The target was the BFD-like [2Fe-2S]-binding domain-containing protein from Archaea.

Target sequence: MTSTVKVNMRVCDKKCRITATHKENGDLIEIVSDCSKLQKMGEDLKEVSSDDIMDVYHSRIMSPEVRGNVCFECLAVPAVFNAAWLEEGMISKNLARKSGSNSVEFDEL

Starting nanobody binder, numbered sequentially along the chain: EVQLVESGGRLVRTGGSLRLSCAASGFTSDIYAMGWFRQAPGKEREVVAAITVVGGLTWHADSVKGRFTISRDNAKNTVYLQMNSLKPEDTAVYYCAAGRSGSIYESSVLYWGQGTQVTVSS

Predicted structure:
Amino acid sequence: MTSTVKVNMRVCDKKCRITATHKENGDLIEIVSDCSKLQKMGEDLKEVSSDDIMDVYHSRIMSPEVRGNVCFECLAVPAVFNAAWLEEGMISKNLARKSGSNSVEFDEL
Amino acid sequence: EVQLVESGGRLVRTGGSLRLSCAASGFTSDIYAMGWFRQAPGKEREVVAAITVVGGLTWHADSVKGRFTISRDNAKNTVYLQMNSLKPEDTAVYYCAAGRSGSIYESSVLYWGQGTQVTVSS
């Protein structure tokens, strides 16, 4: 069983699809993107542990070693958490289906 | 309303073992994780272990890793904390907790049990 989230970064015109697959005490992670920085992150992040998912302030997902040169404004990094959380039921699948998406929208400029 | 009832706390000697139980009733769709916190005299309450309701992922604090194990039964209404190799510093009131996320942070807890005393003697 798997959960997938998509990211559309309009400012750089890059897209990303992140799939989390449950495994014992963690998730396998697949990152597919036309962004080379996210491709590199995907090579360095094949799985996340329950520590990475449940202890967000000490998660490898946020570490310099995993993030590398991924832009700080990129929504793909938090999307890794969301994919794992969705797969593990830490986000209600019914609520996710009803909501469709979360967004950061540029407003009064 | 969700009610959490802990049991199993008692006096044990150093090196001993103990199993805590937390029975949940009134479970709602907004509960995604359960866990154990503890509060020693004069200290702030701290997280000990947590388990996600759906995926069964577990997390344990560094101070208890290898000694304590959180688990959940097949009925999924009861969580356990198996406590091995107990030390005097494990003496505390242990609270069962339930919340909306698998977060190990107290701010994510929606419901608390009343607590059960564990005392580890020299």

All structures and binding outcomes here were computed predictions, not measurements.

## Mutant 1: L57→N

The binder's L57, in CDR2, lay against target residues N25, G26, S50 and E88. Under L57→N, interaction with the target was predicted to be disfavoured relative to the starting design, which remained the parent. The mutant could not be placed reliably on the target, so the loss of a nonpolar contact was only a possible explanation.

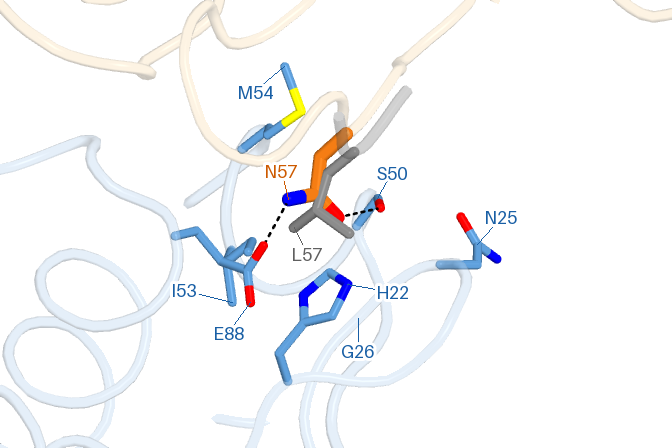
L57→N, with the old side chain in gray, the new one in orange, and target residues including N25, S50 and E88 in blue. These views use one predicted model apiece and draw its polar contacts as dashes; some don't hold up in repeat predictions, and the text doesn't count them.

## Mutant 2: S103→N and Y105→R

In CDR3, S103 grazed the target's M54 and M90, while Y105 hydrogen-bonded to target D55 and rested on V56 and Y57. The predicted affinity of the S103→N, Y105→R mutant decreased. No dependable structure emerged, and the effects of the two replacements could not be separated.

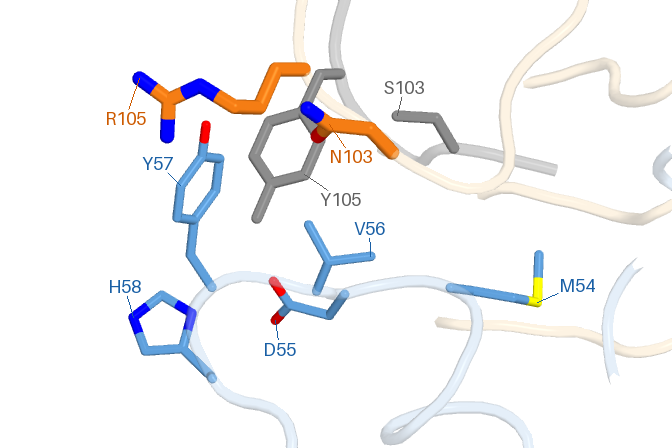
S103→N and Y105→R beside target M54, D55, V56 and Y57.

## Mutant 3: S103→K

Binder S103, at the fringe of target M54 and M90, was next replaced alone. With S103→K introduced, computed affinity held roughly steady, and the parent was kept. The lysine reached target W85, and binder Y105 gained a hydrogen bond to the backbone of target V56, but neither contact brought a clear advantage.

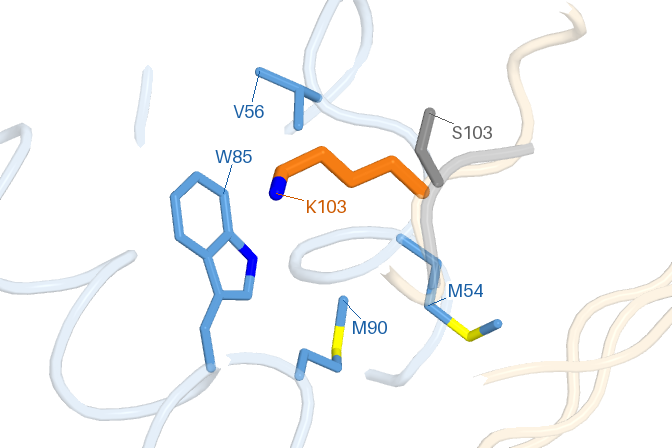
S103→K with target M54, V56, W85 and M90.

## Mutant 4: L57→E

L57→E put a carboxylate where the binder's leucine had met target N25, G26, S50 and E88. It was predicted to leave the nanobody less able to bind. The bound arrangement was uncertain, although a negative charge near target E88 would plausibly be repelled and be costly to withdraw from water.

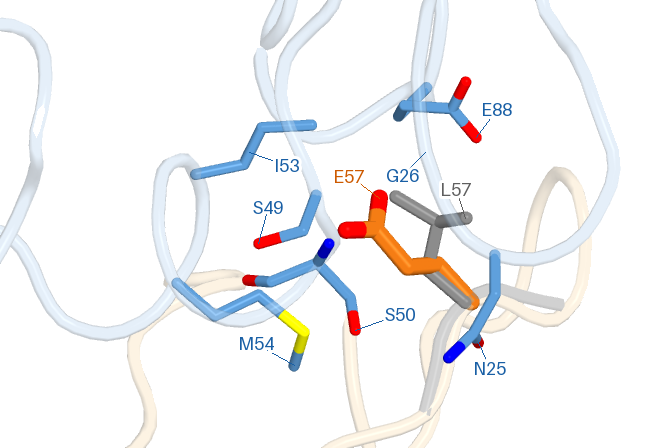
L57→E laid onto the parent's pose, with target N25, G26, S50 and E88.

## Mutant 5: I104→M

In CDR3, I104 sat against target M54 and D55. I104→M exchanged this branched side chain for a longer, flexible one, and modelled binding was impaired. The new contacts could not be established. Since both residues are nonpolar, shape probably mattered here.

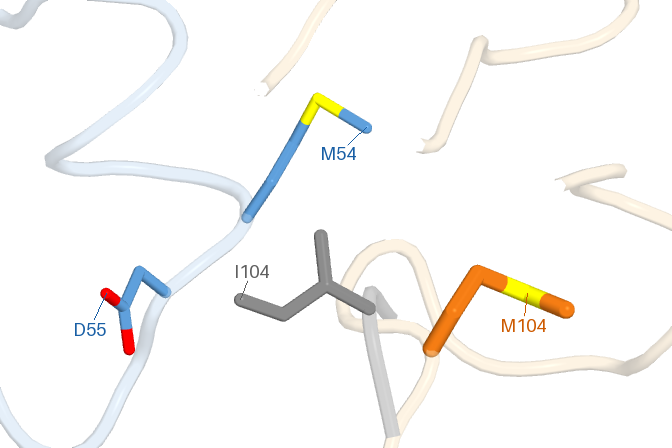
I104→M next to target M54 and D55.

## Mutant 6: Y32→Q and T52→F

Y32 in CDR1 touched target S92, and T52 in CDR2 lay against target M54 and M90. For the mutant carrying Y32→Q and T52→F, the expected strength of binding shrank. No trustworthy complex was obtained. Phenylalanine may have crowded the methionines, but removal of the tyrosine ring could equally have been responsible.

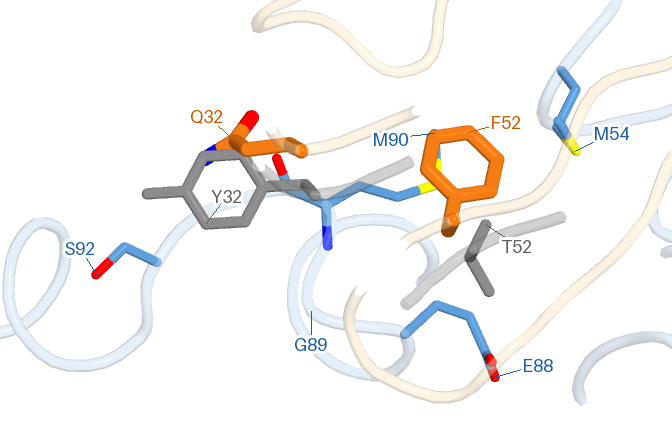
Y32→Q and T52→F with target M54, M90 and S92.

## Mutant 7: Y105→G

Y105→G removed the binder side chain that bonded to target D55 and covered V56 and Y57. Under this replacement, interaction was predicted to be disfavoured. The mutant's position on the target was unresolved, but glycine offers neither ring nor hydroxyl and may also have loosened CDR3.

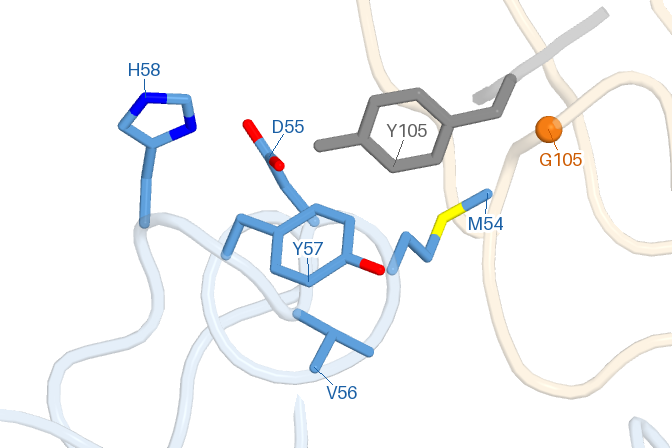
Y105→G beside target D55, V56 and Y57.

## Mutant 8: G55→V

G55 in CDR2 only brushed target H22 and E88. The G55→V mutant's computed affinity was essentially maintained, and the starting design stayed the parent. Valine settled against both target residues, while binder T52 lost contact with target M54, so gain and loss may have cancelled.

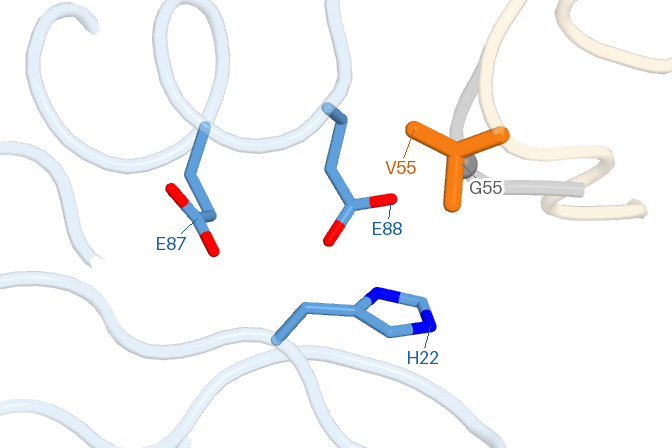
G55→V with target H22, E87 and E88.

## Mutant 9: V54→D

The binder's V54, in CDR2, rested on target G89. With V54→D introduced, predicted affinity rose, and this mutant became the parent. The aspartate merely skimmed target E88, and binder T52 again parted from target M54. These contacts did not explain the improvement.

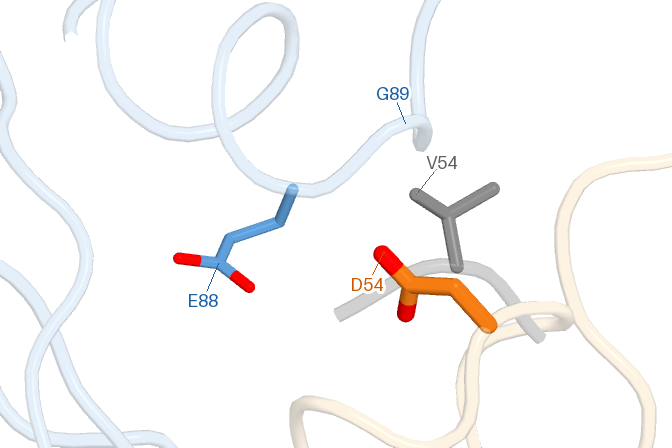
V54→D near target E88 and G89.

## Mutant 10: G55→T and T58→F

In the new parent's CDR2, G55 had no lasting target contact, and T58 made backbone hydrogen bonds to target N25 and S50. Together, G55→T and T58→F were predicted to leave the nanobody far better able to bind, and both were carried forward.

Binder T55 lay against target E88 and hydrogen-bonded to it, which the valine tried earlier could not do through its side chain. Binder F58 kept the backbone bonds and added packing against target N25. Binder D54 now touched target G89 and formed a salt bridge with target K93, although binder L57 left target G26. Better polar pairing and packing along CDR2 probably contributed, but neither replacement could be credited alone.

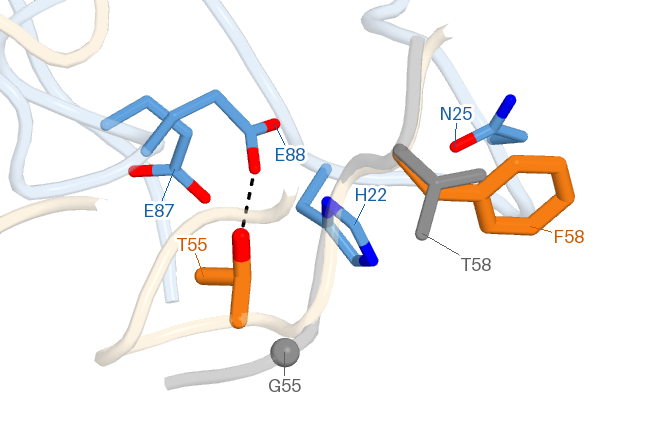
G55→T and T58→F with target H22, N25, E87 and E88.

## Mutant 11: Y32→L and L110→D

Binder Y32 still touched target S92, whereas L110 in CDR3 made no consistent contact. With Y32→L and L110→D, modelled binding was improved, and the pair entered the parent.

L32 nestled against target M90 and I91, and binder G102 gained a backbone-to-backbone hydrogen bond with M90. D110 did not engage the target. A better match between leucine and this nonpolar patch was a reasonable inference, although neither replacement was tested separately.

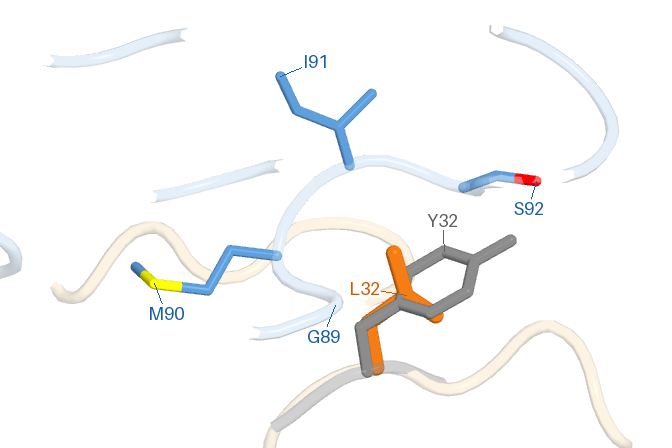
Y32→L with target G89, M90, I91 and S92.

## Mutant 12: I104→L

I104→L moved the branch point of the binder side chain that met target M54 and D55. For this mutant, the predicted strength of binding shrank. Leucine held no stable contact, and binder Y105 lost both its bond to the target's V56 backbone and its packing on Y57. Taken with the methionine result, this suggested that isoleucine's shape fitted the site and helped to position its neighbour.

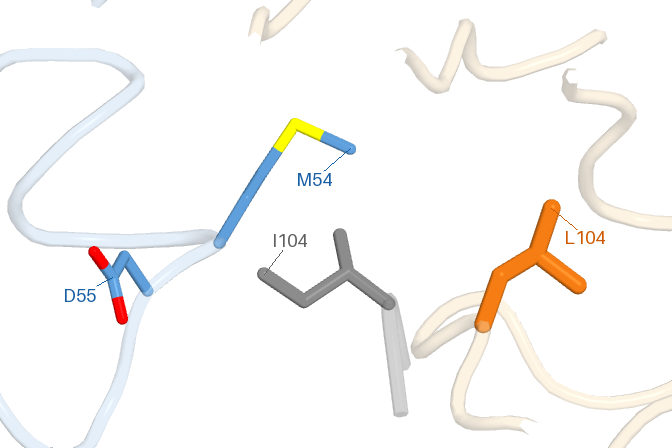
I104→L beside target M54 and D55.

## Mutant 13: L57→Q

Binder L57 by now lay among target N25, S50, I53, M54 and E88. Under L57→Q, interaction was predicted to be strongly disfavoured.

Glutamine hydrogen-bonded to target H22, S50 and E88 and to the backbone of K23 and G26, and binder T52 regained target M54. However, the glutamine did not pack against target I53 or M54, and binder F58 lost its backbone bonds to target N25 and S50 along with its packing on N25. The new polar bonds apparently could not repay these losses. Like asparagine and glutamate, glutamine pointed to a preference for a nonpolar residue here.

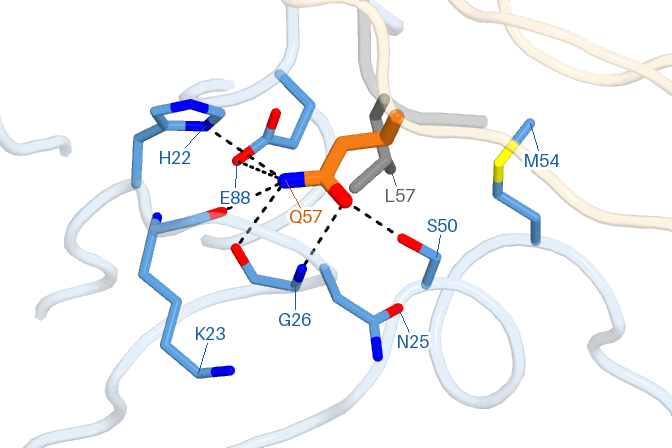
L57→Q among target H22, K23, N25, G26, S50 and E88.

## Mutant 14: L32→A and Y105→R

Binder L32 contacted target M90 and I91, while binder Y105 bonded to target D55 and the V56 backbone and leaned on Y57. The computed affinity of the L32→A, Y105→R mutant decreased. Alanine only grazed target G89, and arginine scarcely reached target Y57, forming no salt bridge with D55 despite its charge. Lost contacts at either site could have accounted for the decline.

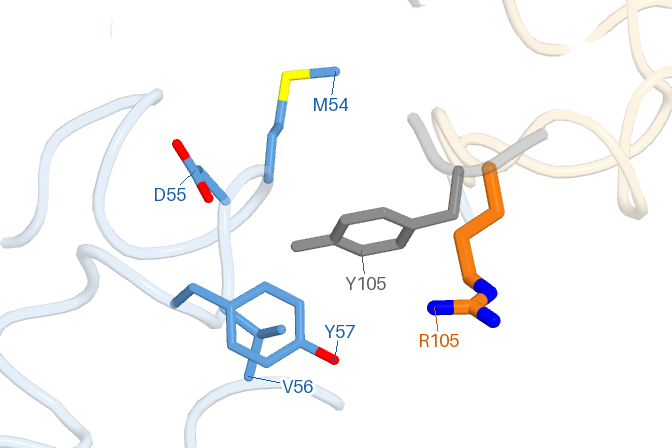
Y105→R with target M54, D55, V56 and Y57.

## Mutant 15: A33→I

A33 in CDR1 had no persistent contact with the target. With A33→I introduced, predicted affinity rose, and the mutant became the parent. Isoleucine made only glancing contact with target M54, too little to explain the result. It may instead have filled space between the binder's loops and steadied them.

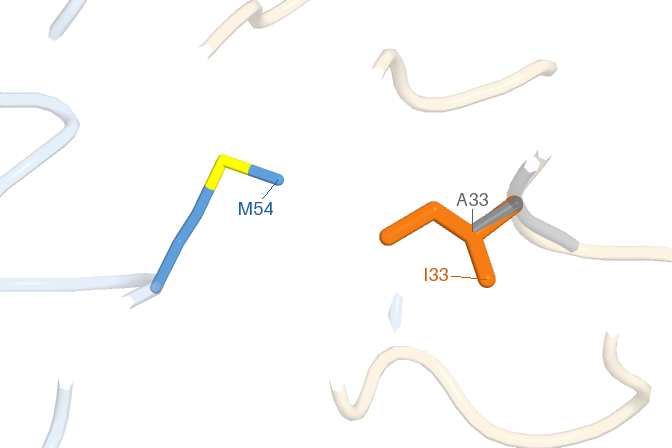
A33→I near target M54.

## Mutant 16: T55→M and L57→V

Binder T55 hydrogen-bonded to target E88, and binder L57 touched target N25, S50, I53, M54 and E88. T55→M with L57→V was predicted to leave the nanobody far less able to bind. Methionine lay against target H22 and E88 without the hydrogen bond, and the shorter valine no longer reached target I53. Either loss, or both, may have mattered.

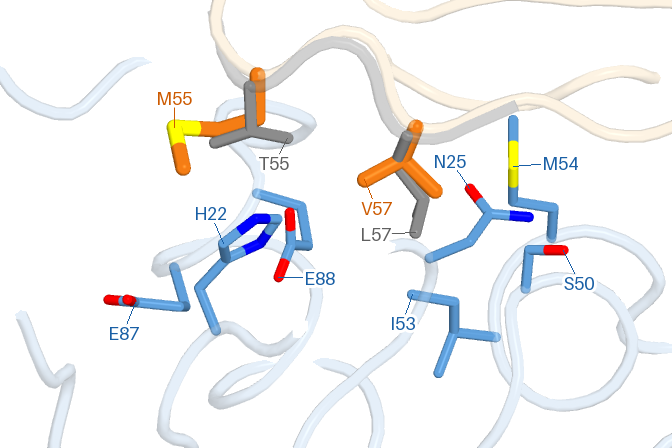
T55→M and L57→V with target H22, N25, I53, M54 and E88.

## Mutant 17: L57→V and Y105→V

Binder L57 occupied the same site, while binder Y105 bonded to target D55 and to the backbone of V56 and Y57, also packing against those two residues. With L57→V and Y105→V, modelled binding was severely impaired.

Binder V57 lost target I53 and M54, V105 made no lasting contact, and I104 parted from target D55. A new bond from binder T55 to the target's E88 backbone did not compensate. Smaller side chains probably left both patches poorly filled, though their shares of the effect were unknown.

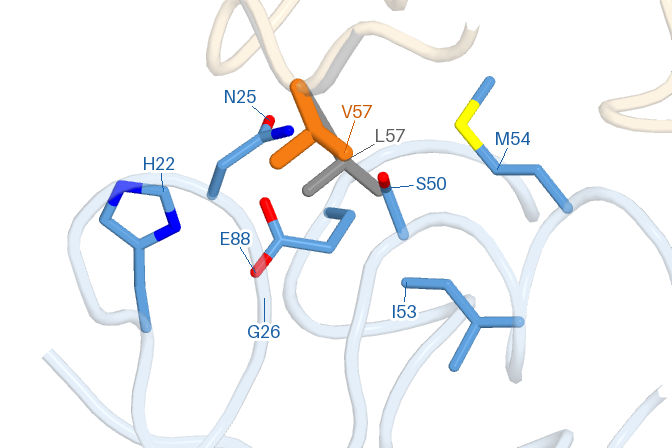
L57→V among target N25, S50, I53, M54 and E88.

## The resulting design

The best design carried Y32→L, A33→I, V54→D, G55→T, T58→F and L110→D. It was predicted to bind far better than the starting nanobody, and its interface was modelled with confidence.

Final sequence: EVQLVESGGRLVRTGGSLRLSCAASGFTSDILIMGWFRQAPGKEREVVAAITVDTGLFWHADSVKGRFTISRDNAKNTVYLQMNSLKPEDTAVYYCAAGRSGSIYESSVDYWGQGTQVTVSS

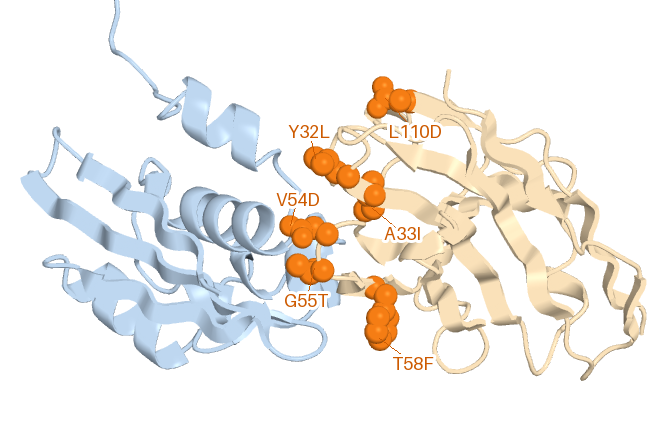
The whole final complex, with the target in pale blue, the binder in pale orange, and side chains that differ from the start as orange spheres.

The predictions favoured closely fitted nonpolar side chains flanked by specific polar partners. In CDR2, this meant leucine at 57 reaching target I53 and M54, aspartate at 54 pairing with target K93, and the combination of a threonine at 55 bonded to target E88 with a phenylalanine at 58 against target N25. In CDR3, they favoured isoleucine at 104 and tyrosine at 105, whose ring and hydrogen bonds engaged target D55 to Y57. In CDR1, they favoured isoleucine at 33 and, alongside L110→D, leucine at 32 against target M90 and I91. Binder W59 and framework K65 held target D51 by a hydrogen bond and a salt bridge, respectively, but were never varied.

The predictions argued against polar residues at binder position 57, even conservative replacements at 104, and removal of the ring at 105. Combinations that shortened L32 or L57, or enlarged T52, also fared poorly. Extra hydrogen bonds brought no predicted benefit when they came at the expense of nonpolar packing and existing backbone bonds.